# Reading a minibinder's interface with MepB

The target is MepB, a protein from Staphylococcus. Its binding site combines exposed hydrophobic side chains with several lysines and arginines.

Target sequence: MYKSITLMRTLFNSLNISALDHLTYETYNAEYESYCFQINHCRYRHRLAKKTPTKSGYFVVFWTKDHDNNNRPFTYQEAKDILIITVLDHTHKGLFIIPKSKLLAQRLLYSENNKGKMAMRVYPPWEVNLNPSAQKAQKWQTQYFIDLTHTTDFHLLKKLMTVED

Starting 85-residue minibinder: MTELEKFELFFDLLDEMEDLVEAQAALKASSSAGSPAGLALSASNASRFDSAYAQFKEVYAQFNILPDQLEAGEDLQREFRRLMQ

Computed backbone of the complex, before any changes:
Amino acid sequence: MYKSITLMRTLFNSLNISALDHLTYETYNAEYESYCFQINHCRYRHRLAKKTPTKSGYFVVFWTKDHDNNNRPFTYQEAKDILIITVLDHTHKGLFIIPKSKLLAQRLLYSENNKGKMAMRVYPPWEVNLNPSAQKAQKWQTQYFIDLTHTTDFHLLKKLMTVED
Amino acid sequence: MTELEKFELFFDLLDEMEDLVEAQAALKASSSAGSPAGLALSASNASRFDSAYAQFKEVYAQFNILPDQLEAGEDLQREFRRLMQ
């Protein structure tokens, strides 16, 4: 069982959400704990980011294939409503919960104006001594981040997940 | 090297090239751009960029990656050259 699934179920039980609807494991990006699910009418895609020893931040991939079996970014139309990126290490845990409109604005999704990207680095607030481009990335990413290391701000979690009472 | 490790390297090289474009742009905009220290840093950035770009092309050639991802690296190379002028 994916570590992130255990975390997700624990969090959703605290929100009185007993099951992940339409849970589907993706065959691509499986090393990054790739799956999709739904809560009410909101659709989610999940990835687990990985720490790399030689660089700040955590690395995550989100690619698919074209008809010729070439790897490509997701289009805006293909994107789920929200991308969730889990960060887990020995000392910290948290979630980036990013709506597809922000993914598009950050040029991560393919569209007429964007080539898209197949991967990114994420920088939780505990990542320090970052170079300027990483600081810029951290600044916008932090707006969509919830730290789960010690206690959970369930009001923030509901807001980012777009789950309403 | 595993296929996953090669994908990570490919995107780490893209990140490094982006970082060097930003570093060079910041240097070019600084008051120290024409100083001996500024020129040395510019040469260092160029050397690092050329090395990263060479590796990027080598990794790309080993995989079935959508050609527009190679174009992303080529765009960065053109921008870096523009900043060196």

Every structure and outcome here is computed, and no binding has been measured. Each mutant is built on, and compared with, the best design so far, called the incumbent.

## The hydrophobic patch

Problem: Binder E8, in helix 1, rests against target F59. A colleague asks whether E8Y binds more strongly or more poorly. What is your opinion?

Solution: More poorly, by prediction. No reliable pose emerges; perhaps the bulky ring fits badly here.

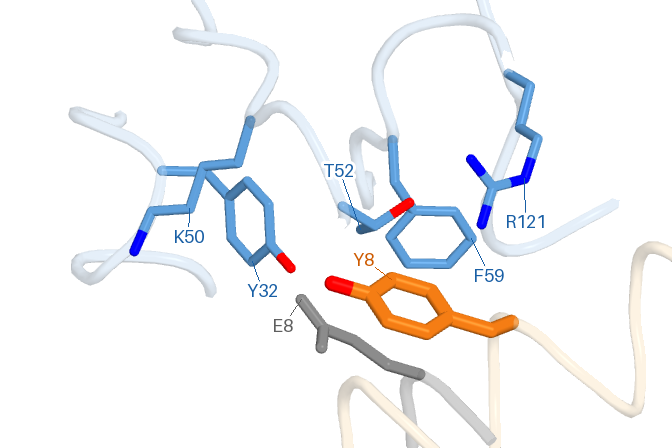
E8Y near target F59 and R121, with the old side chain gray, the new one orange and target residues blue. In every panel, a dashed line is a polar contact in that particular model; the text follows the consensus of the predictions, so the two can differ.

Problem: In helix 3, binder Q69 lies against target M118, and binder A72 grazes target K115. If we introduce Q69S and A72I, what happens?

Solution: Predicted binding decreases. Without a dependable pose, contacts offer no explanation, and either substitution could be responsible.

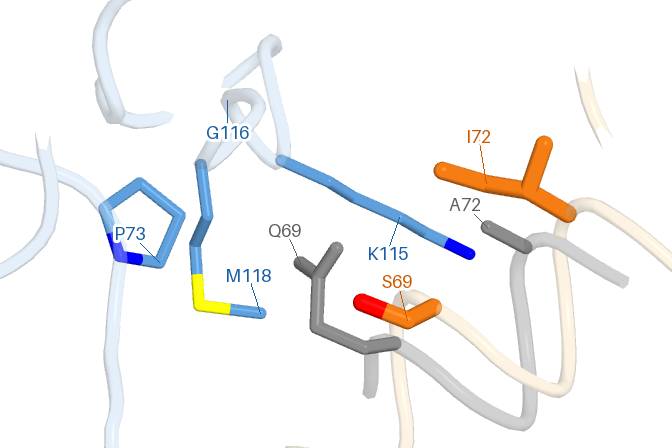
Q69S and A72I near target K115 and M118.

Problem: Binder F11, in helix 1, touches target F59, M118 and A119. Is F11H better or worse than the incumbent?

Solution: It is predicted to be far better, and becomes the incumbent. H11 meets target F59, A119 and M120. Binder E8 gains a salt bridge to target R121, while binder Q69 reaches target P73 and the K115 backbone. The smaller, more polar ring may let both helices settle.

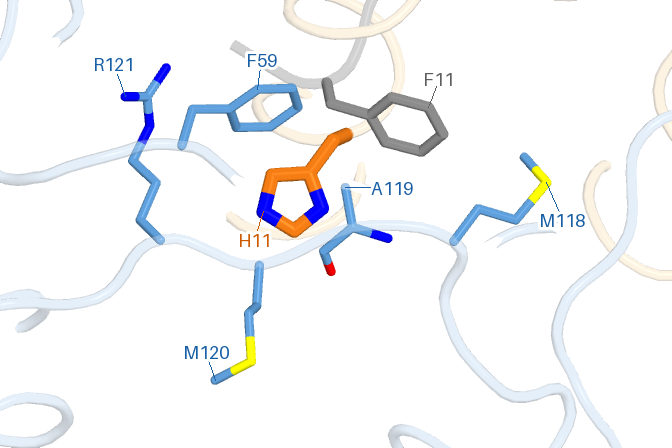
F11H among target F59, M118, A119 and M120.

## The binder's loop and acidic side chains

Problem: Binder loop residue I65 contacts target M118, and E71 in helix 3 contacts target K115. Where does I65L with E71W land?

Solution: Below the incumbent in predicted binding. Both new side chains only skim the target, and binder N64 and L66 lose their backbone hydrogen bonds to target N71, which takes binder D68 instead. That slippage may be the cost.

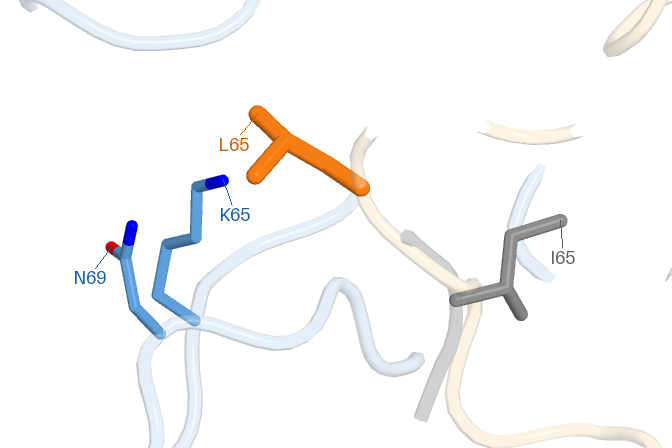
I65L near target K65 and N69, with the old binder overlaid on the new pose.

Problem: Binder E8 engages target T52, F59 and R121; farther along helix 1, E22 pairs with target K136. How do E8M and E22Q together alter recognition?

Solution: Modelled recognition worsens. Both salt bridges go, although M8 still touches target T52 and F59, and Q22 hydrogen-bonds to target K136. Contacts with target W63, N71 and M118 are lost elsewhere, which may matter more than either charge.

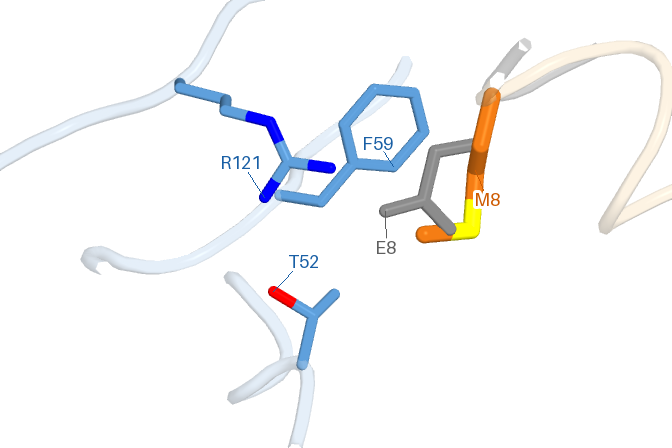
E8M beside target T52, F59 and R121.

Problem: On helix 1, D12 forms salt bridges with target K55 and R121, and binder E18 with target K117. What would you tell a colleague to expect from D12N with E18D?

Solution: Far poorer predicted binding, with no trustworthy pose. Neutralising one acid and shortening the other plausibly disrupts charge pairing, but their shares cannot be separated.

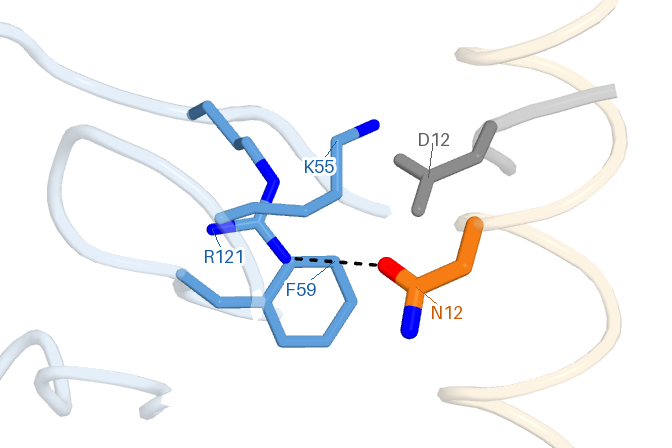
D12N near target K55, F59 and R121.

Problem: Binder D19, in helix 1, hydrogen-bonds to target S133, and binder I65 leans on target M118. Suppose we introduce D19K and I65M: what happens?

Solution: Computed binding falls. K19 keeps the hydrogen bond, but M65 only brushes target N70 and M118. The loop's backbone bonds to target N71 vanish again, as does a salt bridge from binder D15 to target K117; either loss could contribute.

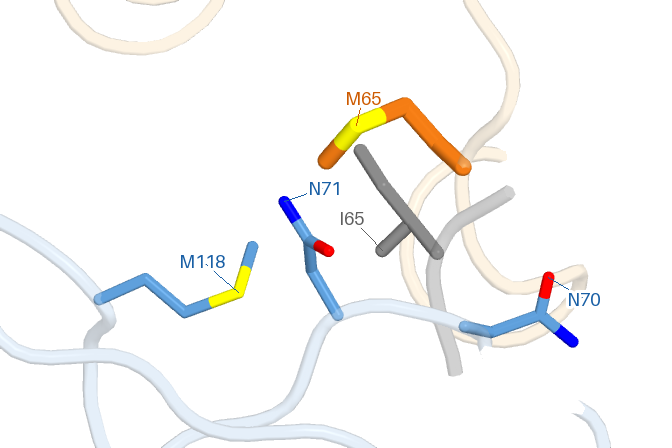
I65M near target N70, N71 and M118.

## Along helix 1 and into the loop

Problem: Binder L4 grazes target Y32, while binder F7 sits against target F59, V61, W63 and M118. Is L4E with F7M better or worse?

Solution: It is predicted to be better, and both substitutions carry forward. E4 forms a salt bridge with target K50, despite the like charge of target E31 nearby. Flexible M7 fits against target W63, N71 and M118. Either could supply the gain.

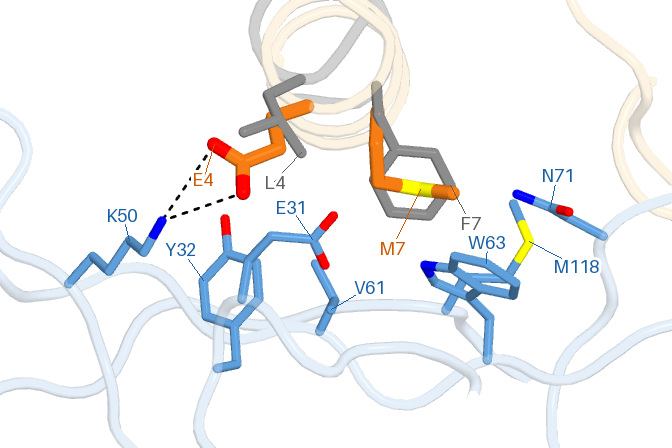
L4E and F7M among target E31, Y32, K50, W63 and M118.

Problem: Binder D15 now makes only glancing contact with target K117. Where does D15N land?

Solution: On par in the prediction, so the incumbent stays. N15 scarcely reaches target K117 and S133, suggesting that this charge contributes little.

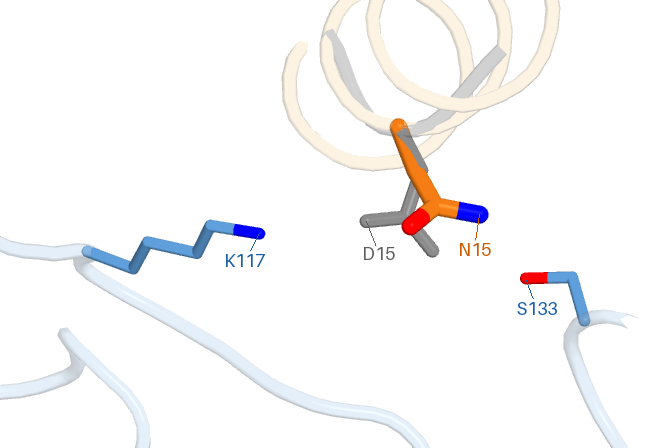
D15N near target K117 and S133.

Problem: Binder loop residue F63 just brushes target N71. How does F63L alter recognition?

Solution: Predicted recognition improves, and L63 is kept. It has no steady target contact, and binder M7 loses contact with target N71, so the interface does not explain the gain.

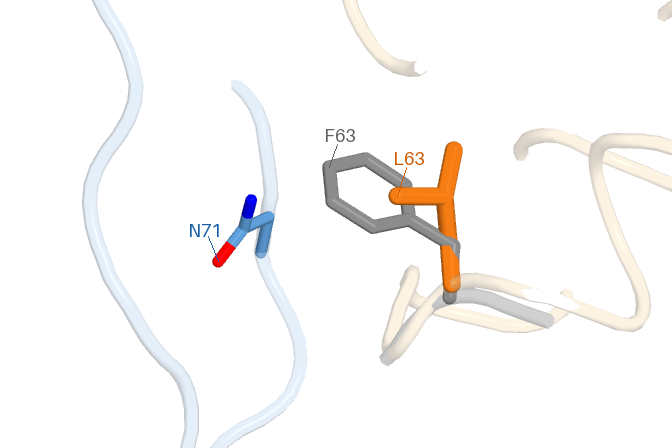
F63L near target N71.

## The faces of helices 1 and 3

Problem: Binder E8 still hydrogen-bonds to target T52, touches target F59 and pairs with target R121. A colleague wonders how E8M alone compares. What do you think?

Solution: Predicted binding is comparable, and E8 stays. M8 lies against target T52 and F59, and binder D12 gains packing against target K55. Packing may offset the lost polar bonds.

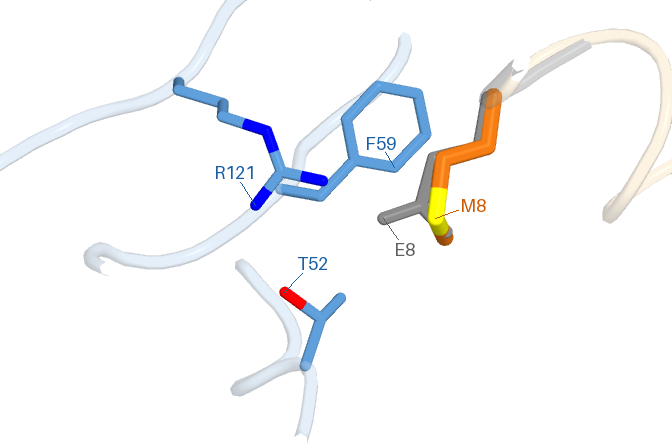
E8M among target T52, F59 and R121.

Problem: Binder E4 engages target Y32 and K50. Binder Q69 touches target P73 and M118 and hydrogen-bonds to the target backbone at K115 and G116. What happens with E4M and Q69M?

Solution: Modelled binding decreases. Both methionines keep contact but cannot replace those polar bonds, a likely cost. Binder H11 also shifts from target F59 and M120 toward target M118.

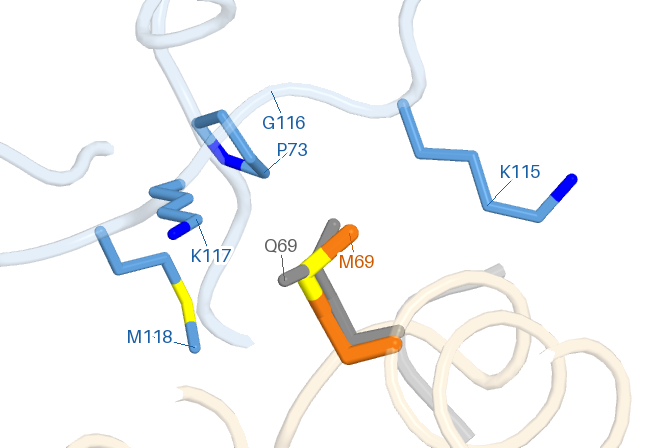
Q69M among target P73, K115, G116 and M118.

Problem: Binder A72 lightly touches target K115. Is A72G better or worse than the incumbent?

Solution: It is predicted to be worse. G72 keeps that faint contact, but binder Q69 loses its hydrogen bond to target G116. Glycine may loosen helix 3.

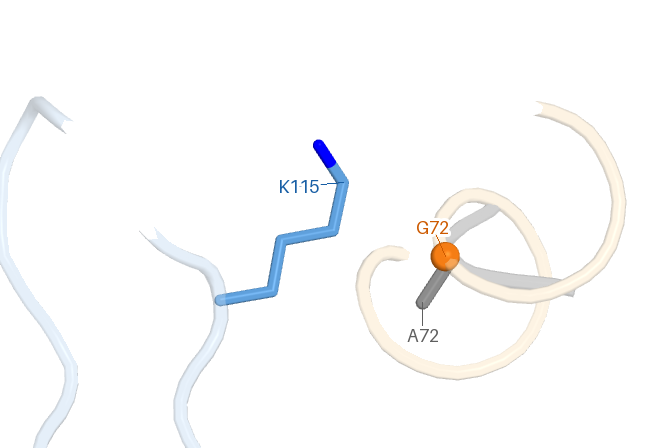
A72G beside target K115.

Problem: Return to binder E8, which meets target T52, F59 and R121. Where does E8K land?

Solution: Below the incumbent, by prediction. K8 retains only the contact with target F59, and target R121 probably repels its positive charge.

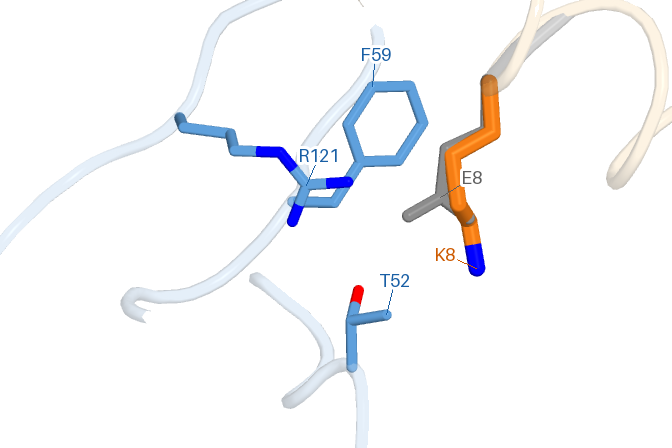
E8K near target T52, F59 and R121.

Problem: Binder E22 forms a salt bridge with target K136. How does E22A alter recognition?

Solution: Computed recognition is about unchanged, and E22 stays. A22 makes no lasting contact, so this peripheral bridge appears dispensable.

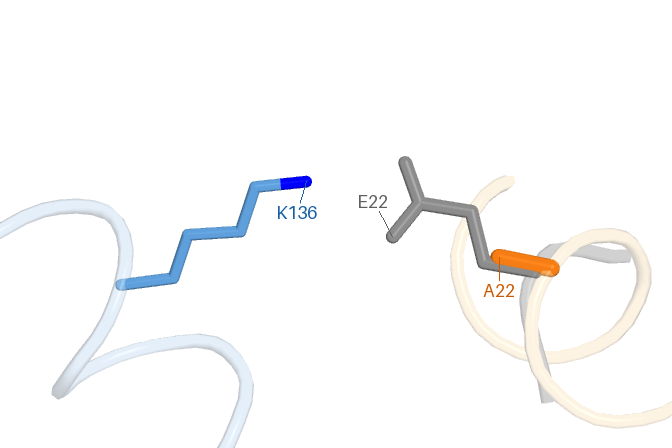
E22A near target K136.

## The whole interface

The best design carries L4E, F7M, F11H and F63L, and is predicted to bind far better than the start, with a confidently modelled interface.

Final sequence: MTEEEKMELFHDLLDEMEDLVEAQAALKASSSAGSPAGLALSASNASRFDSAYAQFKEVYAQLNILPDQLEAGEDLQREFRRLMQ

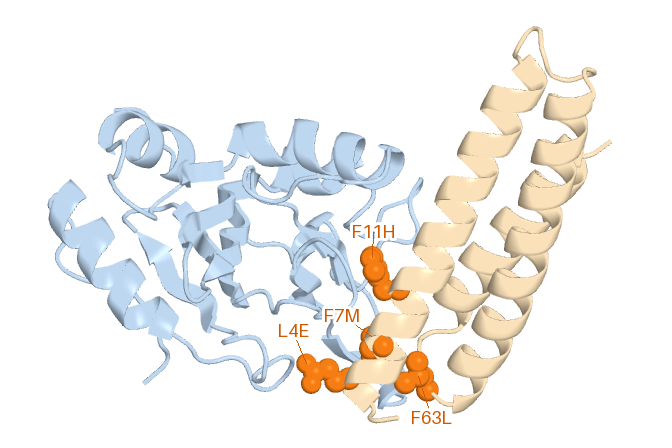
The final complex, with the target pale blue, the binder pale orange and side chains that differ from the start as orange spheres.

The predictions favor histidine over phenylalanine at binder position 11, against target F59, A119 and M120, with hydrophobic binder residues M7, F10 and I65 covering target M118. Around this patch they favor acids at binder positions 4, 12 and 18, facing the target's positive charges, and glutamine at 69 to bond with the target backbone, although the evidence for these four comes from paired substitutions. Leucine is preferred at 63, for unclear reasons.

Binder positions 15 and 22 can each tolerate losing their charge, and position 8 accepts glutamate or, in the final background, methionine. The predictions argue against tyrosine or lysine at 8, glycine at 72, and changes that pull the backbone of binder N64 and L66 away from target N71.